Mutations in a nanobody directed at a PqqD family protein

The surface that the nanobody covered on its target, a bacterial PqqD family protein, spanned beta strands, short loops and the neighbouring helices. All structures and effects on binding described here came from computer predictions of the interface, not from measurements.

Target sequence: METIDTILDFLRREGRLTELAVSPSGFVFDPRSGQSYTLNPTGVFFLTQLRDGGDAATAASAAAEQFGVSCALTRGAVEGFVRQLKRVLA

Starting nanobody sequence: DVQLVESGGGLVHPGGSLRLSCAASGRTFSLNLMGWFRQAPGKDREFVAAIRWRSGTTYYADSVQGRFTISRDNDKNSVYLQMNSLKPEDTAVYYCAAQGSGKVPGGLSPIDYWGRGTQVTVSS

Backbone model:
Amino acid sequence: METIDTILDFLRREGRLTELAVSPSGFVFDPRSGQSYTLNPTGVFFLTQLRDGGDAATAASAAAEQFGVSCALTRGAVEGFVRQLKRVLA
Amino acid sequence: DVQLVESGGGLVHPGGSLRLSCAASGRTFSLNLMGWFRQAPGKDREFVAAIRWRSGTTYYADSVQGRFTISRDNDKNSVYLQMNSLKPEDTAVYYCAAQGSGKVPGGLSPIDYWGRGTQVTVSS
């Protein structure tokens, strides 16, 4: 099982996070695949944090504060999000 | 599954109006949302407008806000895009799109169903 840091390094090296066109409402276009998606508010928040160079731990802490939930919950959520990005974008 | 059929495209002068229709058939009660995307020659497909299937909440791209209106007709199982104050830059193939109730955890859900597209041309 790849670590979250390894996955993020890959996505960043490949330009995948910055390449996505993301609307504030969560409509996403990937120009490389031609696919479109929706992204829920938590996912928009995570993508913004990770796009700006933040690590997963920082994104999880910021989300816990932003959404008023435990950091343990947001750590699991960001991990799942990053793994989903790899499945969809790699 | 869901099938989508667009109609209403055509040629119109700048400042004019068109109304696009998209008729949905099949398992429409399982939809999350329906909407419209467009693709101009040489450009990427871009989001235009969407409506949540159950709540009726609407979303618009900045470039069309205030000029385009998306709506739903419950009797005809259809969505519409009223396009006013059309500009040449609105010229594109317009695709009706729909998203089923997704099974993908983590919040990134693909848009699964697409119509064949209808051409809109805004030209003097």

Residues are numbered sequentially along each chain, not by an antibody scheme. Mutations were always in the binder, and each variant was made from, and compared with, the best design so far.

Round 1. Leu108Val shortened a CDR3 residue that packed against the target's Tyr37, Leu39, Gln84 and Val88 and made a backbone hydrogen bond to Gln84. The mutation was predicted to weaken binding greatly. No reliable pose emerged. With glycines at binder positions 106 and 107, valine may have left the loop too little nonpolar contact.

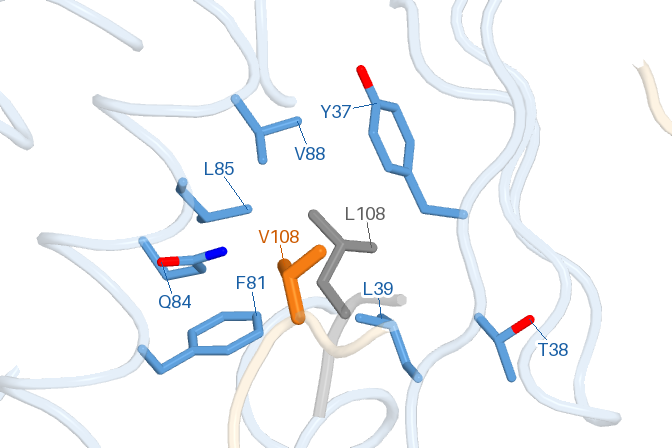
Leu108Val near the target's Tyr37, Leu39, Gln84 and Val88, with the old side chain gray, the new one orange and target residues blue. These views use one predicted model apiece and draw its polar contacts as dashes; a bond that most other predictions lack is treated as absent in the text.

Round 2. Ser109Asp changed a CDR3 residue whose backbone hydrogen-bonded to that of the target's Thr38. The modelled complex was about as tight as before, and serine was kept. Aspartate made the same bond, which suggested that the main chain mattered more here than the side chain.

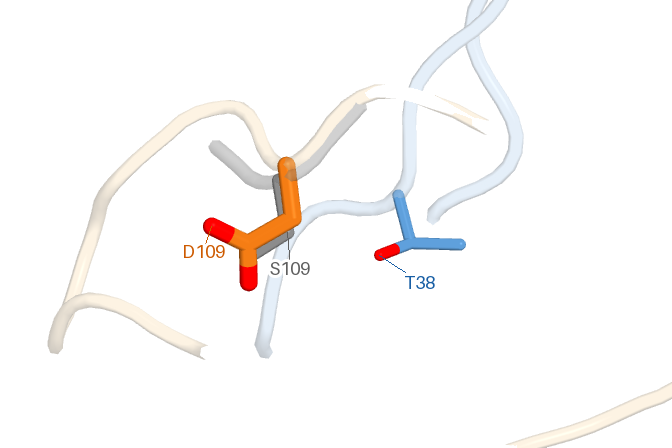
Ser109Asp beside the target's Thr38.

Round 3. Gly106Pro + Leu108Tyr + Ser109Asp combined that aspartate with changes to the packed leucine and to a glycine that only grazed the target's Asn40, Phe81 and Gln84. The set seemed to hurt predicted binding badly, and its placement was uncertain. Since aspartate alone had been neutral, the rigid proline or bulky tyrosine was the likelier cause.

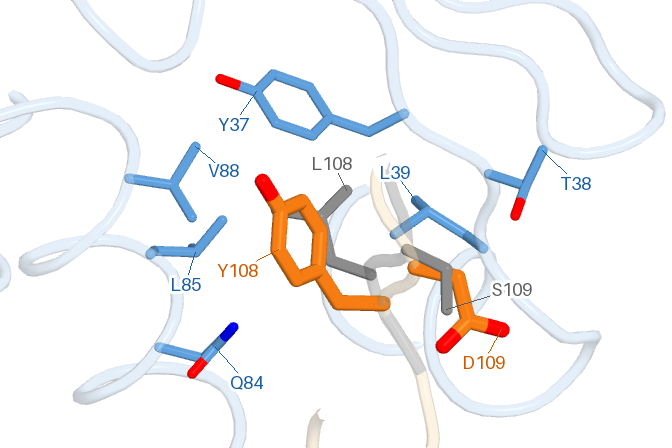
Leu108Tyr and Ser109Asp near the target's Tyr37, Thr38, Leu39 and Val88.

Round 4. Leu33Arg + Gly107Lys + Ile111Tyr altered CDR1 and CDR3. Leu33 had rested on the target's Phe27, Gly107 had shared a backbone hydrogen bond with its Asn40, and Ile111 had lain along its Ser36, Tyr37 and Thr38, pairing backbones with Ser36. According to the prediction, the variant bound far worse. It had no dependable pose, and charge beside Phe27 or crowding along the strand could each have contributed.

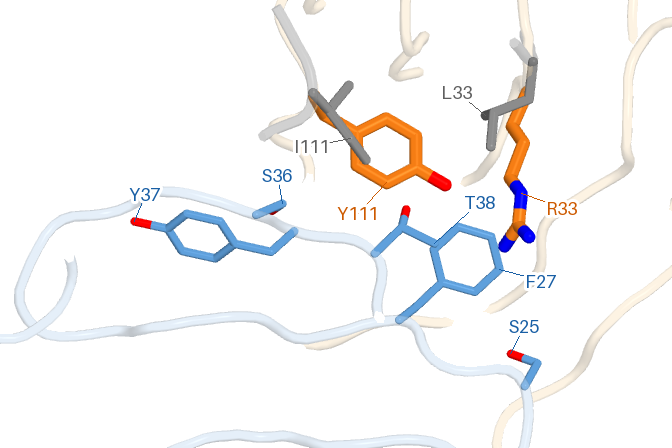
Leu33Arg and Ile111Tyr with the target's Phe27, Ser36, Tyr37 and Thr38.

Round 5. Gly107Lys alone replaced the glycine bonded to the target's Asn40. Per the model, it probably lowered affinity. Lysine reached the target's Phe46 and Phe81, but the Asn40 bond disappeared. A flexible, charged chain among aromatic rings was apparently poor compensation.

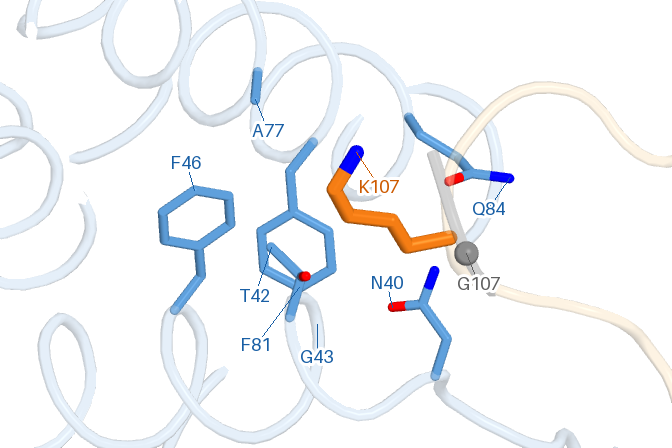
Gly107Lys near the target's Asn40, Phe46 and Phe81.

Round 6. Tyr59Leu + Leu108Tyr + Ser109Tyr removed a CDR2 ring from the target's Ser25 and Phe27 and enlarged the residues contacting its Leu39 patch and Thr38. These mutations were predicted to weaken binding sharply, and no credible pose was found. Tyr108 had now appeared in two such variants and may have been too large, although it was never tested alone.

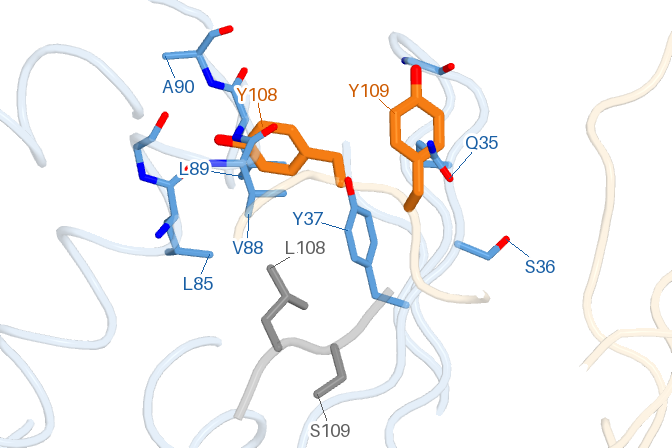
Leu108Tyr and Ser109Tyr, laid onto the earlier design's pose, near the target's Ser36, Tyr37, Leu85 and Val88.

Round 7. Gly106Glu + Gly107Tyr + Leu108Val replaced the two glycines near the target's Asn40 and the leucine against its Tyr37 and Leu39. The modelled complex was likely tighter, and this became the best design so far.

Glu106 formed a salt bridge with the target's Arg87 and a backbone hydrogen bond to its Asn40. Tyr107 kept the Asn40 bond, added a backbone bond to Gln84, and packed on the target's Thr42, Ala77, Gly80, Phe81 and Gln84. Val108 touched the target's Tyr37, Leu39, Phe81 and Val88 and retained its Gln84 bond. Valine had fared poorly alone, so its new neighbours probably supplied the support it needed.

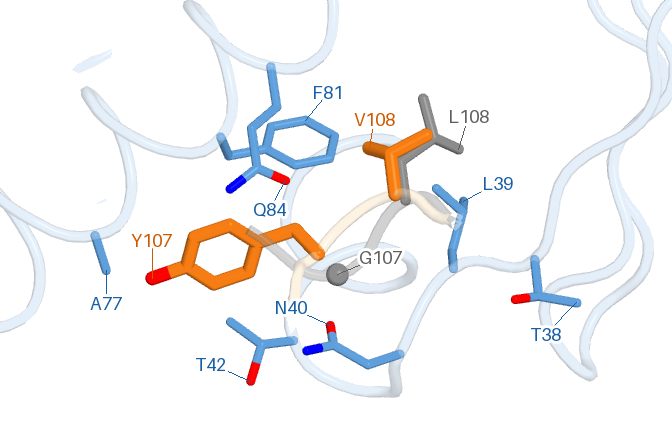
Gly107Tyr and Leu108Val with the target's Leu39, Asn40, Thr42, Ala77, Phe81 and Gln84.

Round 8. Tyr107Trp + Pro110Asp + Ile111Leu changed the ring against the target's helices, a proline on its Tyr37 and the isoleucine along its strand. The combination seemed to hurt predicted binding severely and gave no trustworthy pose. The larger ring, the negative charge and the altered branching were all possible causes.

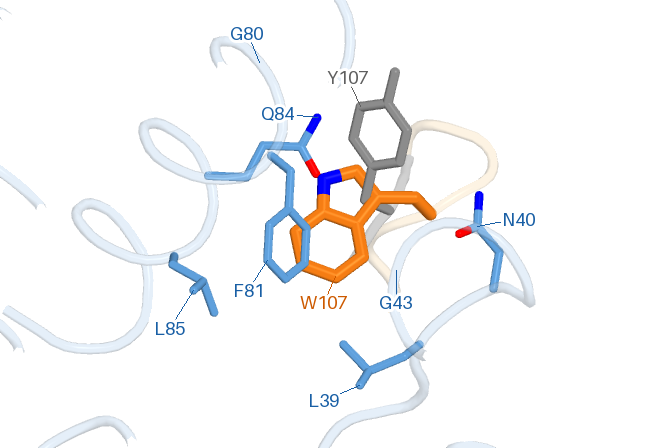
Tyr107Trp, laid onto the earlier design's pose, near the target's Asn40, Gly80, Phe81 and Gln84.

Round 9. Tyr59Thr + Val108Pro + Ile111Val altered residues packed on the target's Phe27, Leu39 and Ser36, respectively. According to the prediction, the variant bound much worse, with no settled pose. Proline lacks a backbone NH and may have disrupted the bond to the target's Gln84, while the other two mutations reduced the surface available for packing.

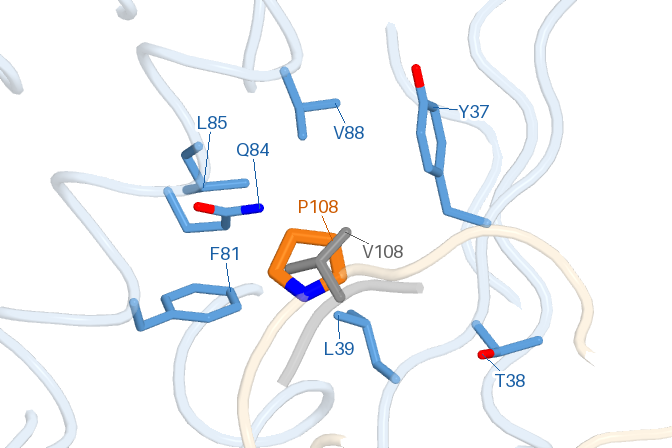
Val108Pro near the target's Tyr37, Leu39, Phe81 and Gln84.

Round 10. Pro110Phe replaced the proline resting on the target's Tyr37. Per the model, it probably lowered affinity by a large margin. Yet phenylalanine touched the target's Gln35, Tyr37 and Val88, and the binder's Phe47 gained contact with the target's Ser23. These contacts did not explain the loss.

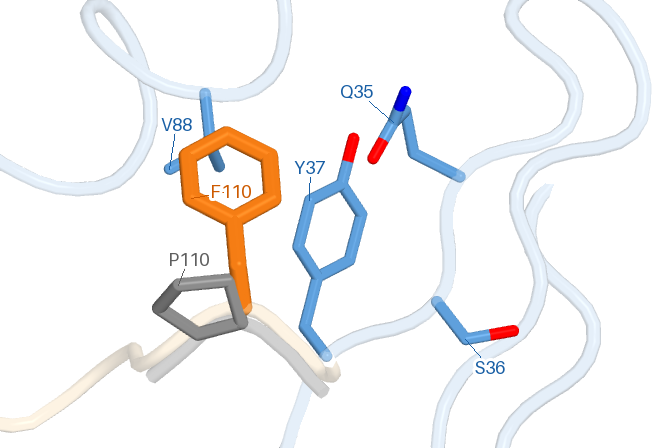
Pro110Phe with the target's Gln35, Tyr37 and Val88.

Round 11. Ala50Gly + Ser109Ala + Pro110Gly trimmed residues that met the target's Phe27, Thr38 and Tyr37, respectively. The mutations were predicted to weaken binding greatly, and the binder could not be placed reliably. The two glycines may have cost packing and made the chain too flexible.

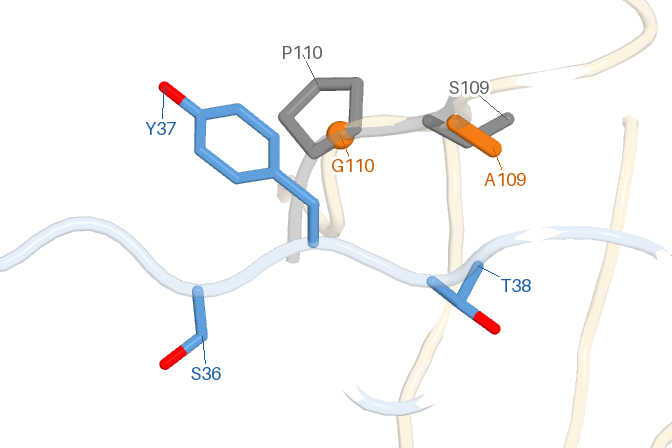
Ser109Ala and Pro110Gly beside the target's Ser36, Tyr37 and Thr38.

Round 12. Tyr107Gly removed the ring lying against the target's Thr42, Ala77, Gly80, Phe81 and Gln84. The modelled complex was likely far looser and had no well-defined pose. This single reversion showed that Glu106 and Val108 did not sustain the predicted gain of round 7 without the tyrosine, probably because its ring anchored the loop on the helices.

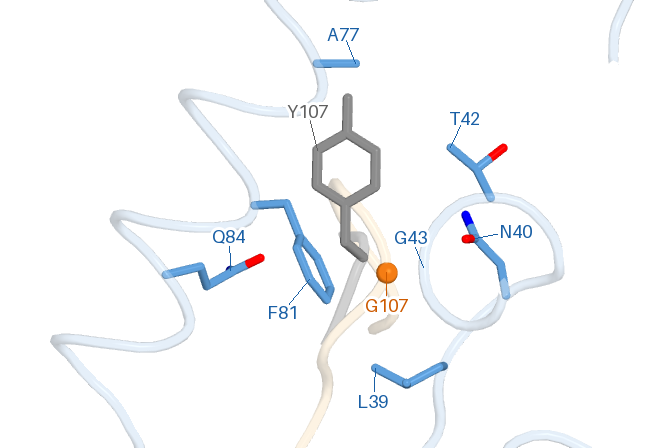
Tyr107Gly near the target's Asn40, Thr42, Ala77, Phe81 and Gln84.

Round 13. Glu106Gly + Tyr107Gly + Pro110Glu removed the same ring, the salt-bridge partner of the target's Arg87 and the proline on its Tyr37. The set seemed to hurt predicted binding heavily, again without a reliable pose. Losing the tyrosine had been enough in round 12, so little could be inferred about the other two changes.

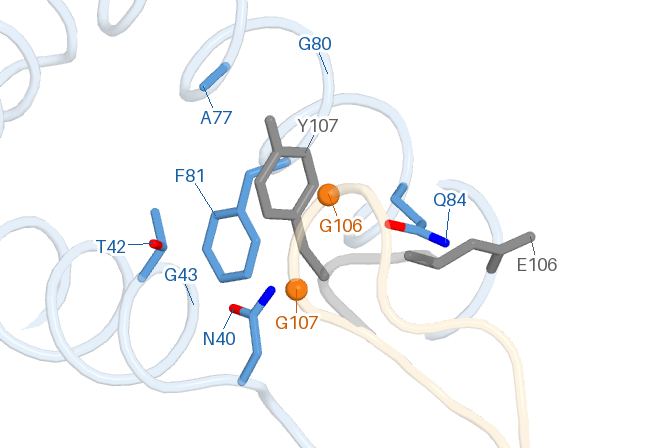
Glu106Gly and Tyr107Gly near the target's Asn40, Thr42, Phe81 and Gln84.

Round 14. Gly100Arg + Ser109Lys + Pro110Arg placed positive charges in CDR3. Gly100 had no stable target contact, Ser109 paired with the backbone of the target's Thr38, and Pro110 rested on its Tyr37. According to the prediction, the variant bound better, and all three mutations were carried forward.

Arg100 likewise made no lasting contact, Lys109 kept the Thr38 bond, and Arg110 packed on Tyr37. Arginine can lie against an aromatic ring, so proline was evidently not essential. However, the contact partners were unchanged, and the gain could not be assigned to any one mutation.

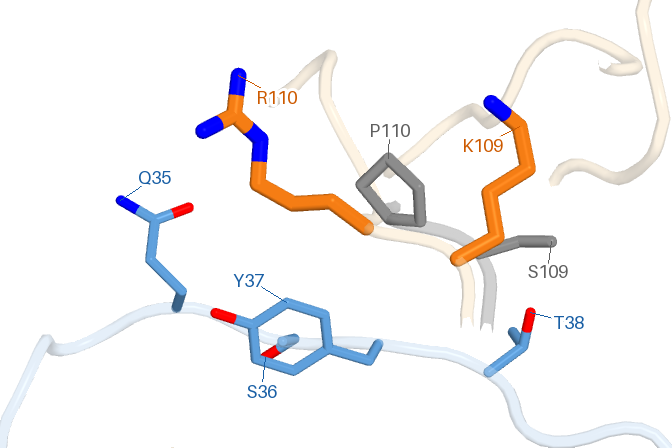
Ser109Lys and Pro110Arg with the target's Gln35, Ser36, Tyr37 and Thr38.

Round 15. Pro105Arg replaced a CDR3 proline that only brushed the target's Gln84. Per the model, it probably raised affinity, and it was retained. Arg105 made a backbone hydrogen bond to Gln84. Removing the proline ring may have freed the main chain to form this bond, which need not have depended on arginine's charge.

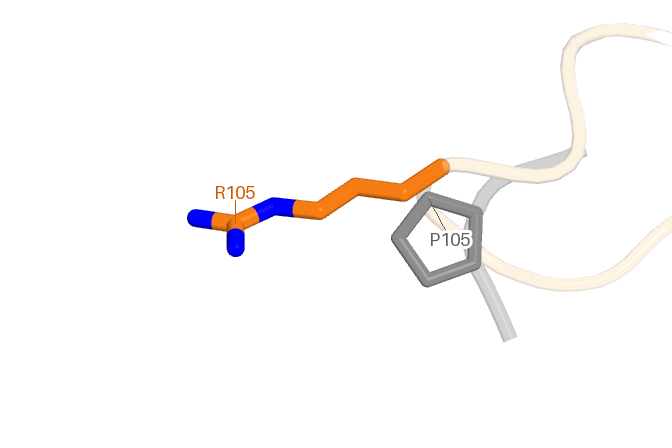
Pro105Arg, with no target residue close enough to be drawn.

Round 16. Ile111Phe enlarged the residue lying along the target's Ser36, Tyr37 and Thr38. The mutation was predicted to weaken binding. Phenylalanine kept those contacts and the Ser36 backbone bond and also reached the target's Phe27. However, the binder's Phe37 lost its packing on Phe27, and the binder's Gln99 lost its packing on Thr38. The ring appeared to displace its neighbours.

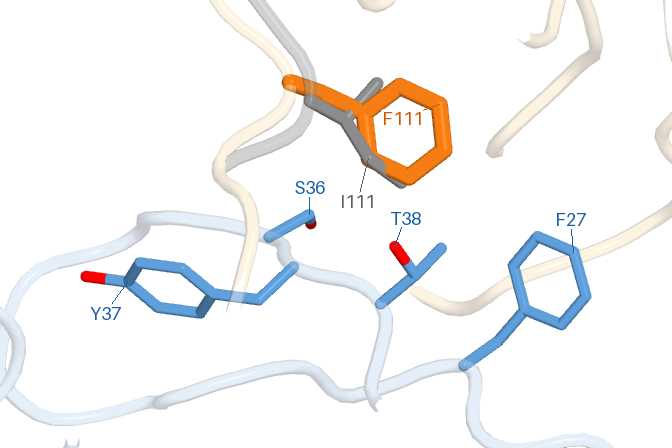
Ile111Phe with the target's Phe27, Ser36, Tyr37 and Thr38.

Round 17. Tyr59Asn + Arg105Glu + Tyr107Leu replaced the ring on the target's Ser25 and Phe27, the arginine bonded to its Gln84, and the ring against its helices. The modelled complex was likely much looser.

Asn59 touched only Ser25, while Glu105 kept the Gln84 bond. Leu107 kept its backbone bonds and packed on the target's Phe46, Phe81 and Gln84, but no longer on Asn40, Thr42, Ala77 or Gly80. The binder's Gln99 and Val108 also lost packing on the target's Thr38 and Val88, respectively. Reduced packing was a plausible cause, though the charge reversal could not be excluded.

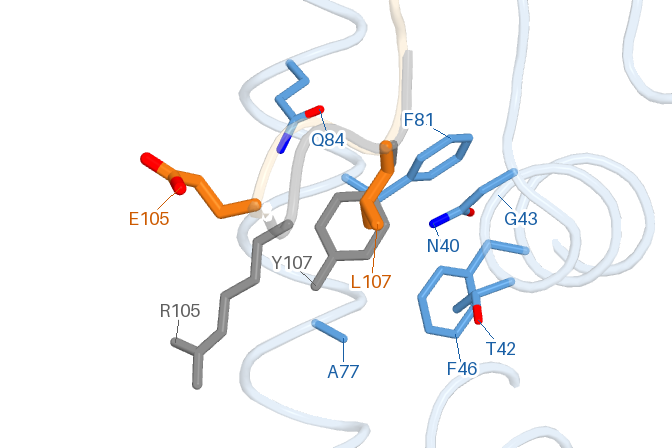
Arg105Glu and Tyr107Leu with the target's Asn40, Thr42, Phe46, Phe81 and Gln84.

The best design overall came from round 15 and carried Gly100Arg + Pro105Arg + Gly106Glu + Gly107Tyr + Leu108Val + Ser109Lys + Pro110Arg. It was predicted to bind far better than the starting nanobody, with a confidently modelled interface. The Glu106 salt bridge of round 7 was not among its contacts.

Final nanobody sequence: DVQLVESGGGLVHPGGSLRLSCAASGRTFSLNLMGWFRQAPGKDREFVAAIRWRSGTTYYADSVQGRFTISRDNDKNSVYLQMNSLKPEDTAVYYCAAQRSGKVREYVKRIDYWGRGTQVTVSS

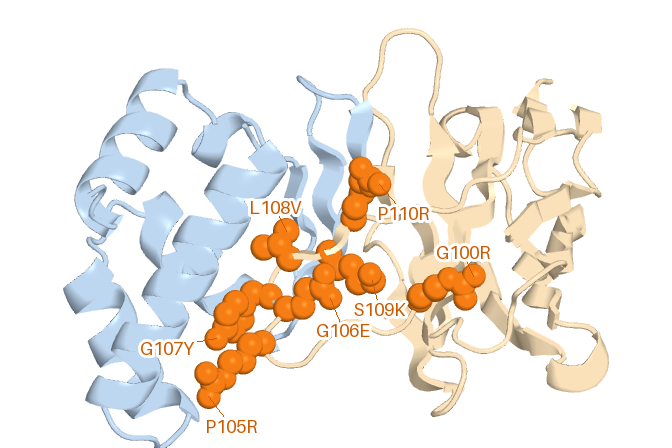
The final complex, with the target pale blue, the binder pale orange and the side chains that differ from the start as orange spheres.

For this target, the predictions favored a CDR3 whose residues 111, 109 and 107 paired backbones with the target's Ser36, Thr38 and Asn40, while residues 105, 107 and 108 made backbone bonds to its Gln84. In the binder, they favored tyrosine at 107 against the helices, a compact nonpolar residue at 108 (valine only alongside that tyrosine), isoleucine at 111 and arginine over proline at 105. Position 109 accepted either charge, and 110 accepted proline or arginine. The best design also kept the binder's Leu33, Phe37, Phe47, Ala50 and Tyr59 around the target's Phe27. The predictions argued against lysine at 107, removal of the tyrosine there, and phenylalanine at 110 or 111. Tyrosine or proline at 108 and smaller residues at 59 were also disfavored, though only in combination with other mutations.